The starting design is a nanobody (VHH) modelled against a probable bacterial addiction module antidote protein.

Target sequence: MAKKLHIDDLSDFDPAKLLKDDEDIAAYLTVVLEENDPALLAAALGDIAKAKGMTDIARATGLSREALYRALKPTAKPRFDTISRVCTALGVKLVAEPIHTH

Starting nanobody: QVQLVESGGGLVQPGGSLRLSCAASGFTSGRSFMYWVRQAPGKGPEWLSHMIVAIGSTKYTDSVKGRFTISRDNAKNTLYLQMNSLKPDDTAVYYCVATDLYPLSKIYWGQGTQVTVSS

Computed backbone of the complex, before any changes:
């Protein structure tokens, strides 16, 4: 008889803890940006902000906690200055690379 | 649908080596995070290593750093864990774990593969 797996123990695994530093966050956001989907970007930033502490991120961006939640919902279309301020609060800067369309 | 299938487990003597494989399918992109997690008898799950697939970035827990190496074959969409210098304490069920790009709370688990290190 195979040993029973303790699924409840496995459900405590928190993938947000696997974004361990600014490098992981930057790598994740780079992948998200490659999708060219602004709604996905807003949602991804929301998930990261929740994992890092929404109150702290709101303070660093100068937004109320409620305004930050609304800006980073999956259906939101935040202004670019909001995106930039959230990235800065997370320790990430945005850079441009050519698409090589020549 | 997402599927993760581990293989390569078995019985090995202390000091030996094994290579685990995890064949992944059903993801909407190859830009997921992939992980190795193990669970020893009577213990909770332990994160060992992860890879951010799109850029090849890797990290390891201290107890396996220098002994285990995570890698990926992008063409086969297969994640590997090379385990060297195995110890009896490494005895566990080893799981391949992945998240989709979004939401991060959506976690996929393989069935696990048993690794037994005995003298």
């Amino acid at each position: 008889m195979a040993k029973k797996l303790h699924i409840d123990d496995l459900s405590d695994f928190d993938p947000a803890k696997l974004l361990k530093d600014d490098e992981d966050i930057a790598a994740y956001l780079t992948v998200v940006l490659e999708e060219n989907d602004p709604a996905l970007l807003a949602a991804a930033l929301g998930d990261i902000a929740k994992a890092k502490g929404m109150t702290d991120i709101a303070r660093a961006t100068g937004l109320s906690r409620e305004a930050l939640y609304r800006a980073l919902k999956p259906t939101a279309k935040p202004r670019f200055d909001t995106i930039s301020r959230v990235c800065t609060a997370l320790g990430v800067k945005l850079v441009a690379e050519p698409i090589h369309t020549h | 649908q997402v599927q993760l299938v581990e293989s390569g487990g078995g019985l090995v003597q202390p000091g030996g080596s094994l290579r685990l494989s995890c064949a992944a399918s059903g993801f909407t992109s190859g830009r997921s995070f992939m992980y190795w997690v193990r669970q020893a008898p009577g213990k909770g799950p332990e994160w060992l290593s992860h890879m951010i697939v799109a850029i090849g970035s890797t990290k390891y827990t201290d107890s396996v750093k220098g002994r285990f190496t995570i890698s990926r074959d992008n063409a086969k969409n297969t994640l590997y864990l090379q385990m060297n210098s195995l110890k009896p304490d490494d005895t566990a069920v080893y799981y391949c774990v992945a998240t989709d790009l979004y939401p991060l709370s959506k976690i996929y688990w393989g069935q696990g593969t048993q690794v037994t290190v005995s003298s």

Numbering is sequential along each chain, rather than by an antibody scheme. All structures and binding effects here are computed, not observed.

The binder's CDR3 lies against target helices, reaching Y28, V31, L40 and D47. CDR2 meets target A27 and the acidic D21 and D24, while CDR1 and the framework cover a hydrophobic patch around target F13 and L18. Each step mutates the parent, the best design so far. Mutations always refer to the binder.

## Step 1

Q: Binder Y35 touches target L18, K59 forms salt bridges with target D21 and D24, and Y102 rests on target L40, A43, A44 and D47. What does Y35R+K59R+Y102H do?

A: Predicted binding is reduced, and no reliable pose emerges. K59R conserves charge, so making two largely hydrophobic contacts more polar is the likelier cause.

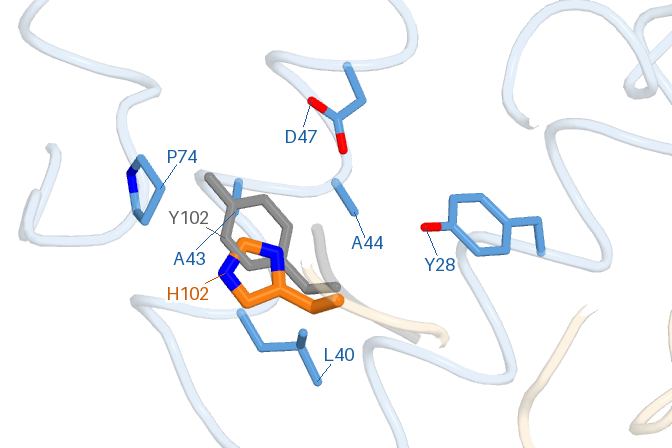
Y102H near target L40, A43, A44 and D47, with the old side chain gray, the new orange and target residues blue. The close-ups each come from a single predicted structure, whose polar contacts are dashed; a bond that most other predictions lack is treated as absent in the text.

## Step 2

Q: Binder L101 contacts target Y28, V31, V32 and E35, L104 meets target Y28 and D47, and I107 touches target P15. How does L101E+L104W+I107K fare?

A: It reduces predicted binding and leaves the placement uncertain. Charges on hydrophobic surfaces, one near target E35, are plausible liabilities, as is tryptophan's bulk.

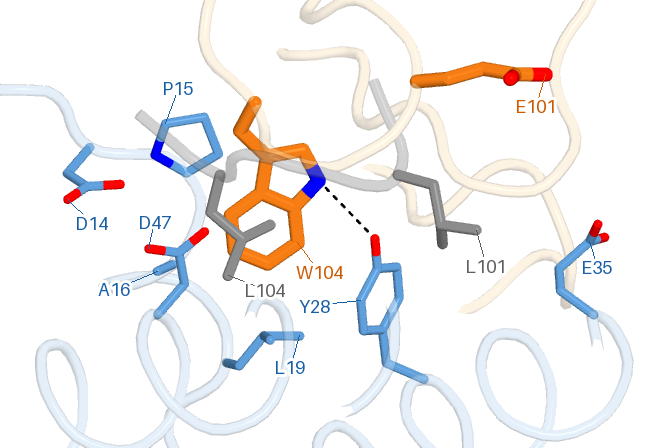
L104W and L101E near target P15, Y28, E35 and D47.

## Step 3

Q: Binder I107 touches target P15. What about its isomer, through I107L?

A: Predicted binding is essentially unchanged. Leucine also reaches target F13 and L18, and binder H50 hydrogen-bonds to target D24, but binder A54 leaves target V31. These changes may offset each other, and the parent stays.

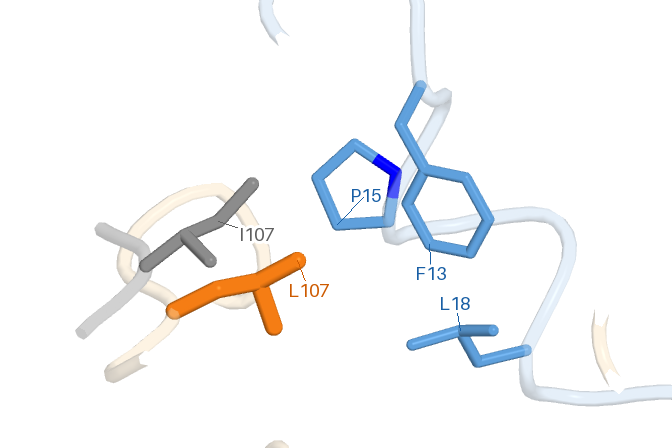
I107L beside target F13, P15 and L18.

## Step 4

Q: Binder I55 rests on target A27, K106 has no stable contact, and I107 touches target P15. What follows from I55V+K106I+I107L?

A: Predicted binding is improved, and this becomes the parent. The pose shifts: V55 only grazes target A27, I106 lies against target K4, and L107 contacts target I7 and F13 while pairing its backbone with target L5. Removing a positive charge near the target's lysine-rich strand may help that pairing. I107L alone was neutral, but the other mutations' shares are unresolved.

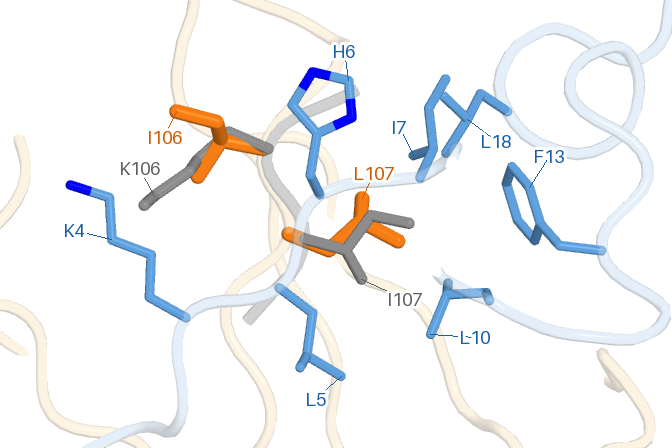
I107L and K106I along target K4, L5, I7 and F13.

## Step 5

Q: Binder I52 touches target D24 and A27, Y102 covers target L40, A43, A44 and D47, and L104 meets target Y28 and D47. What is the effect of I52K+Y102F+L104R?

A: Predicted binding is sharply reduced, with no dependable pose. Despite nearby target aspartates, long charged side chains may substitute poorly for compact hydrophobic ones. The lost tyrosine hydroxyl could also matter.

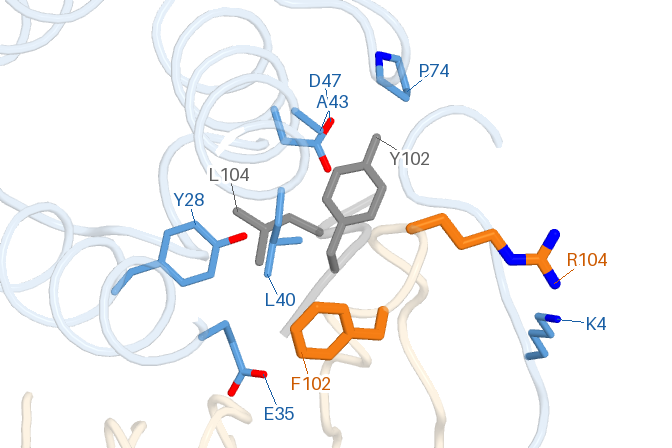
Y102F and L104R laid onto the parent's pose, near target Y28, L40 and D47.

## Step 6

Q: Binder Y35 contacts target L18 and hydrogen-bonds to its backbone, S57 grazes target D24, and I106 touches target K4. How does Y35L+S57R+I106V compare?

A: This combination reduces predicted binding. L35 touches target F13 and L18 without the hydrogen bond, and V106 keeps target K4. R57 gains a salt bridge to target D24, but binder K59 loses one to target E23, so the new charge may merely compete with the old.

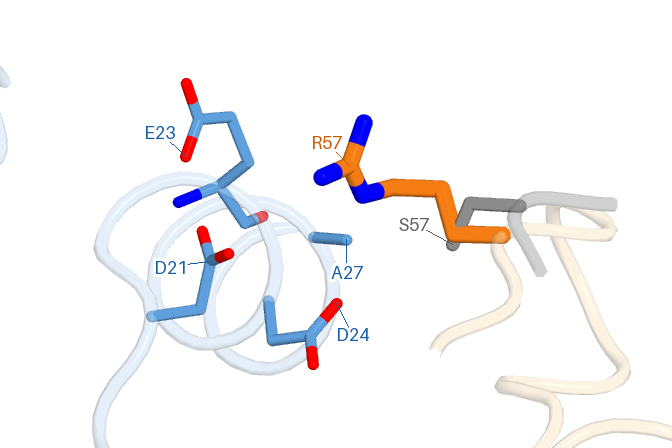
S57R near target D21, E23, D24 and A27.

## Step 7

Q: Binder P103 only brushes target D47. What happens with P103F?

A: Predicted binding is reduced. Phenylalanine finds no lasting contact, while binder L101 loses target V32 and binder Y102 loses target A43. Proline's rigid ring probably shapes the loop that positions these neighbours.

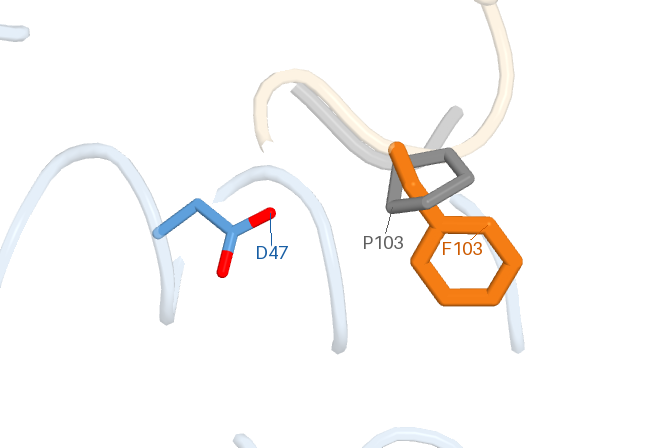
P103F near target D47.

## Step 8

Q: Binder S29 has no stable contact, F33 touches target L19 and Y28, and L101 contacts target Y28, V31, V32 and E35. What does S29F+F33I+L101I bring?

A: Predicted binding is improved, giving a new parent. F29 makes no steady contact, I33 keeps target Y28, and I101 stops packing on that residue but keeps its backbone hydrogen bond to it. Binder Y35 gives up its hydrogen bond and gains target F13 and P15. A smaller residue at 33 may let this patch settle, though no mutation is isolated.

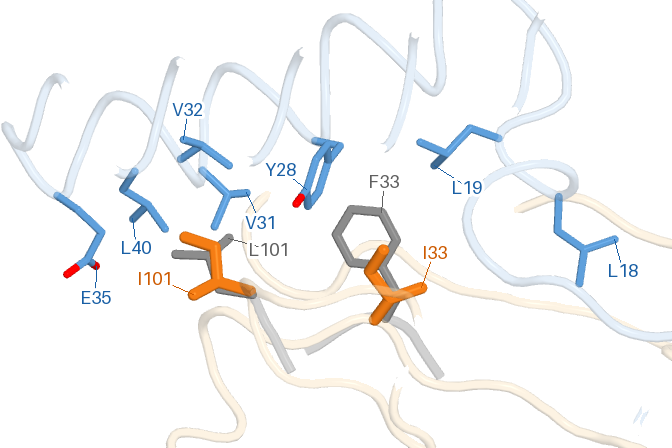
L101I and F33I near target L19, Y28, V31 and V32.

## Step 9

Q: Binder I52 touches target A27 and Y28, S57 grazes target A27, and P103 grazes target D47. Where does I52V+S57H+P103D lead?

A: It leads to reduced predicted binding. H57 hydrogen-bonds to target D24, but V52 loses target Y28, D103 finds no partner, and binder Y102 leaves target A43 and A44. The lost packing probably outweighs the polar gains.

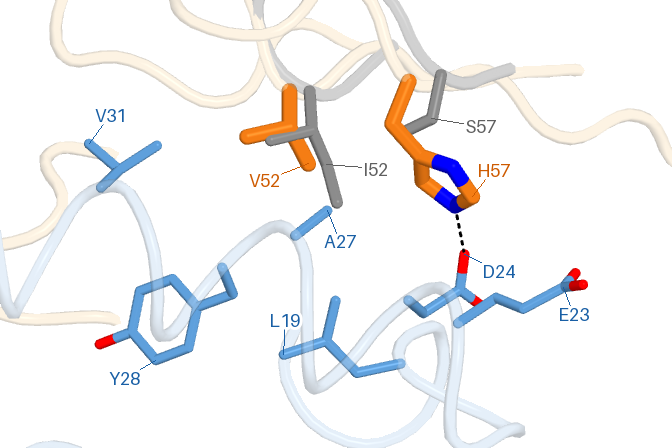
I52V and S57H near target E23, D24, A27 and Y28.

## Step 10

Q: Binder H50 hydrogen-bonds to target D24, Y102 covers target L40, A43, A44 and D47, and L104 meets target A16, Y28 and D47. What comes of H50R+Y102N+L104Y?

A: Predicted binding is greatly reduced, and the pose is unresolved. Asparagine removes an aromatic surface, while arginine and tyrosine may crowd their sites. Any of these could be responsible.

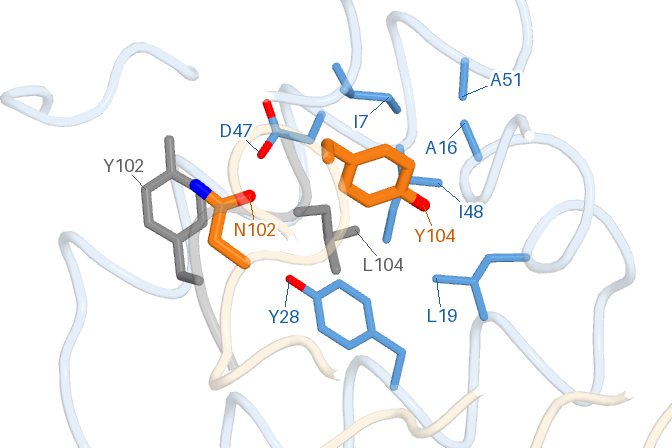
L104Y and Y102N near target A16, Y28 and D47.

## Step 11

Q: Binder I33 rests on target Y28. How does I33Y perform?

A: Predicted binding is reduced. Tyrosine trades target Y28 for L19 and a hydrogen bond to the backbone of target L18. Binder Y35 loses target F13 and P15, which it gained when F33 was replaced, suggesting that a ring at 33 disturbs nearby packing.

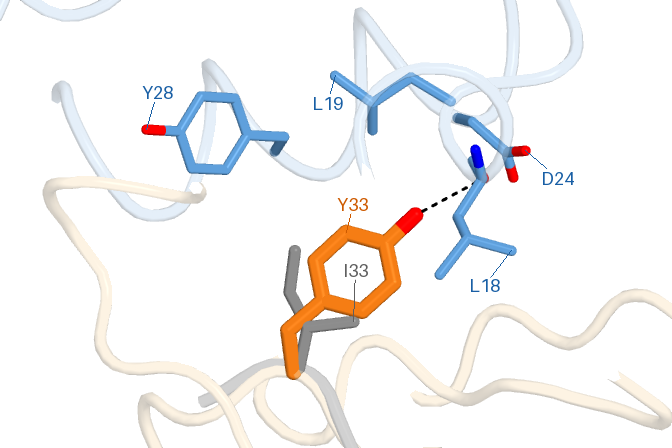
I33Y beside target L18, L19 and Y28.

## Step 12

Q: Binder I33 touches target Y28, Y102 covers target L40, A43, A44 and D47, and P103 brushes target D47. What does I33L+Y102D+P103L do?

A: It strongly reduces predicted binding. L33 keeps target Y28, but D102 only grazes target L40, and L103 has no stable contact. Swapping the ring for an acid near target D47 and removing the proline are both likely costs.

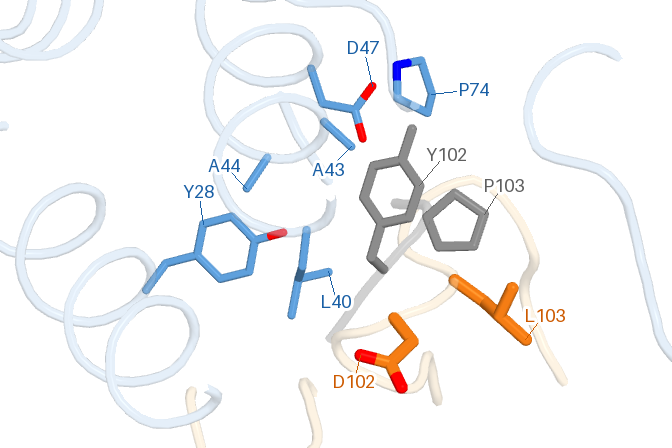
Y102D and P103L near target L40, A43, A44 and D47.

## Step 13

Q: Binder G30, in CDR1, has no steady target contact. What is the result of G30T?

A: Predicted binding is improved, and the mutation is carried forward. Threonine makes no steady contact either. Binder I101 gains packing on target Y28 while binder Y102 loses target A44, which does not clearly explain the gain. Replacing glycine may stiffen CDR1.

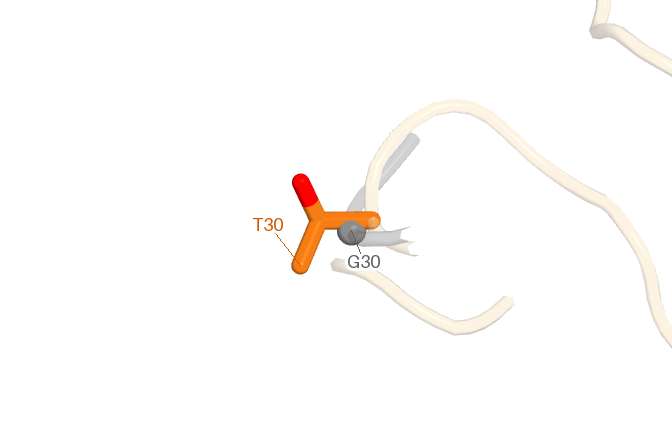
G30T, with no target residue close enough to be drawn.

## Step 14

Q: Binder K59 forms salt bridges with target D21 and E23, Y102 covers target L40, A43 and D47, and S105 pairs its backbone with target I7. How does K59E+Y102F+S105P fare?

A: Predicted binding is heavily reduced, with no trustworthy placement. Glutamate would face an acidic patch, and proline lacks the backbone NH used in strand pairing. Y102F's share remains unknown.

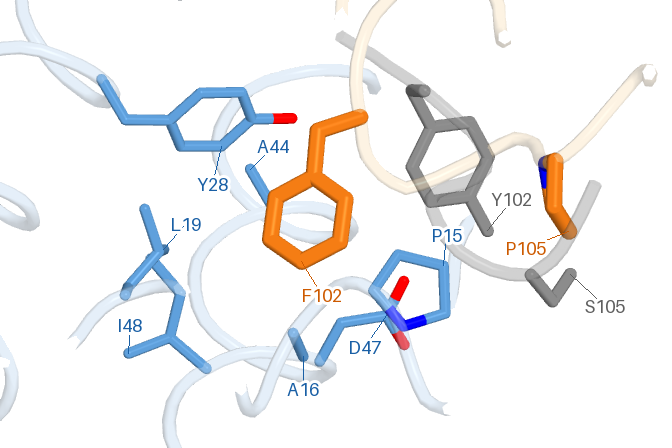
Y102F and S105P near target P15, Y28, A44 and D47.

## Step 15

Q: Binder I52 contacts target D24, A27 and Y28, while S105 and L107 pair with the backbones of target I7 and L5. What follows from I52E+S105Q+L107I?

A: A large reduction in predicted binding follows. Q105 and I107 preserve the pairing. E52 hydrogen-bonds to the backbone of target Y28 but sits close to target D24, which loses its hydrogen bond with binder H50. Charge repulsion is the leading suspect.

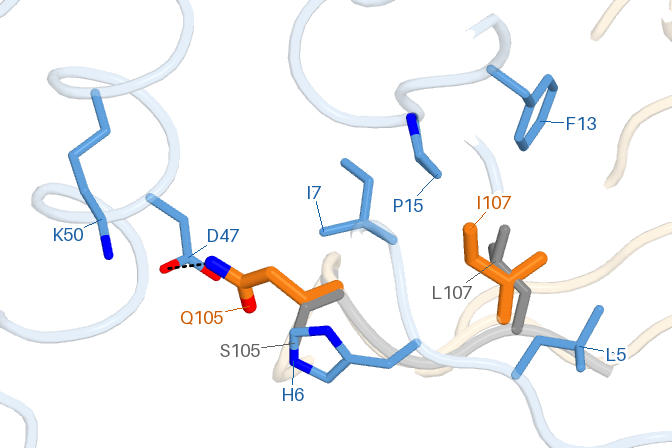
L107I and S105Q near target L5, H6, I7 and F13.

## Step 16

Q: Binder P103 lightly touches target D47. What does P103D do by itself?

A: Predicted binding is sharply reduced. Aspartate makes no stable contact, and binder Y102 loses target A43 and D47 while hydrogen-bonding to target E35. As with P103F, the loop probably loses its shape, and nearby negative charge may add to the cost.

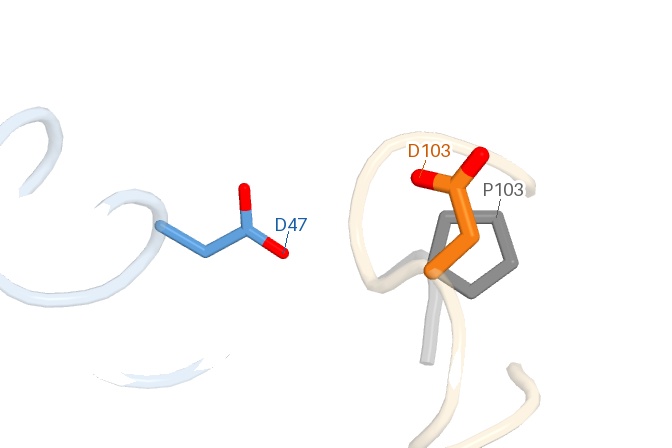
P103D near target D47.

## Step 17

Q: Binder A54 rests on target V31. What changes with A54G?

A: Predicted binding is about the same, so the parent is kept. Glycine only skims target V31, binder V55 gains target T30, and binder I52 loses target D24. The methyl group appears to contribute little.

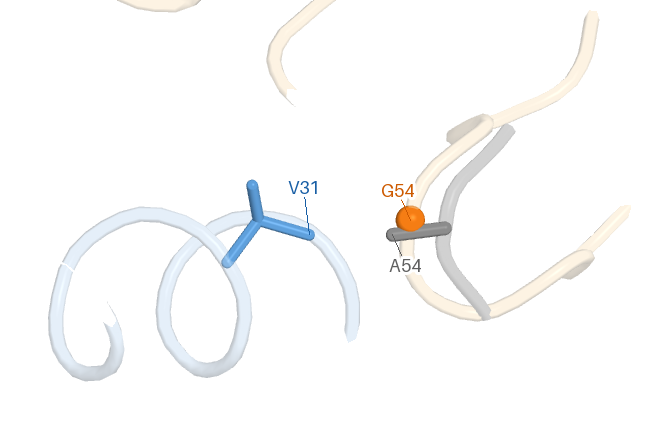
A54G beside target V31.

## The best design

The design from step 13 is the best overall, carrying S29F+G30T+F33I+I55V+L101I+K106I+I107L. Its predicted binding is greatly improved over the start, with moderate confidence in the modelled interface.

Final sequence: QVQLVESGGGLVQPGGSLRLSCAASGFTFTRSIMYWVRQAPGKGPEWLSHMIVAVGSTKYTDSVKGRFTISRDNAKNTLYLQMNSLKPDDTAVYYCVATDIYPLSILYWGQGTQVTVSS

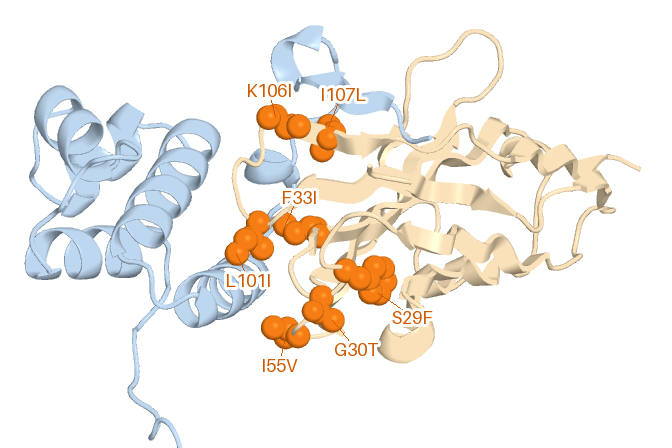
The final complex, with the target pale blue, the binder pale orange and side chains that differ from the start as orange spheres.

## What this target wants

The predictions favor a largely hydrophobic CDR3. Binder I101 covers target Y28, V31 and V32, Y102 lies over target L40 and A43, and L104 meets target P15, A16 and Y28. Every variant changing 102 or 104 reduces predicted binding, though always alongside other mutations. Binder 105 to 109 pair with the target's N-terminal strand, with aliphatic residues favored at 106 and 107.

Binder Y35, V37 and W47 cover the patch around target F13 and L18, and isoleucine is preferred to tyrosine at neighbouring 33. The acidic target D21, E23 and D24 are matched by binder H50 and positively charged K59, beside a hydrophobic I52. Away from direct packing, the predictions favor proline at 103 and threonine over glycine at 30, probably for loop shape.

They disfavor acids near the target's acidic residues, charges in place of hydrophobic contacts, and new polar bonds that come at the expense of existing packing.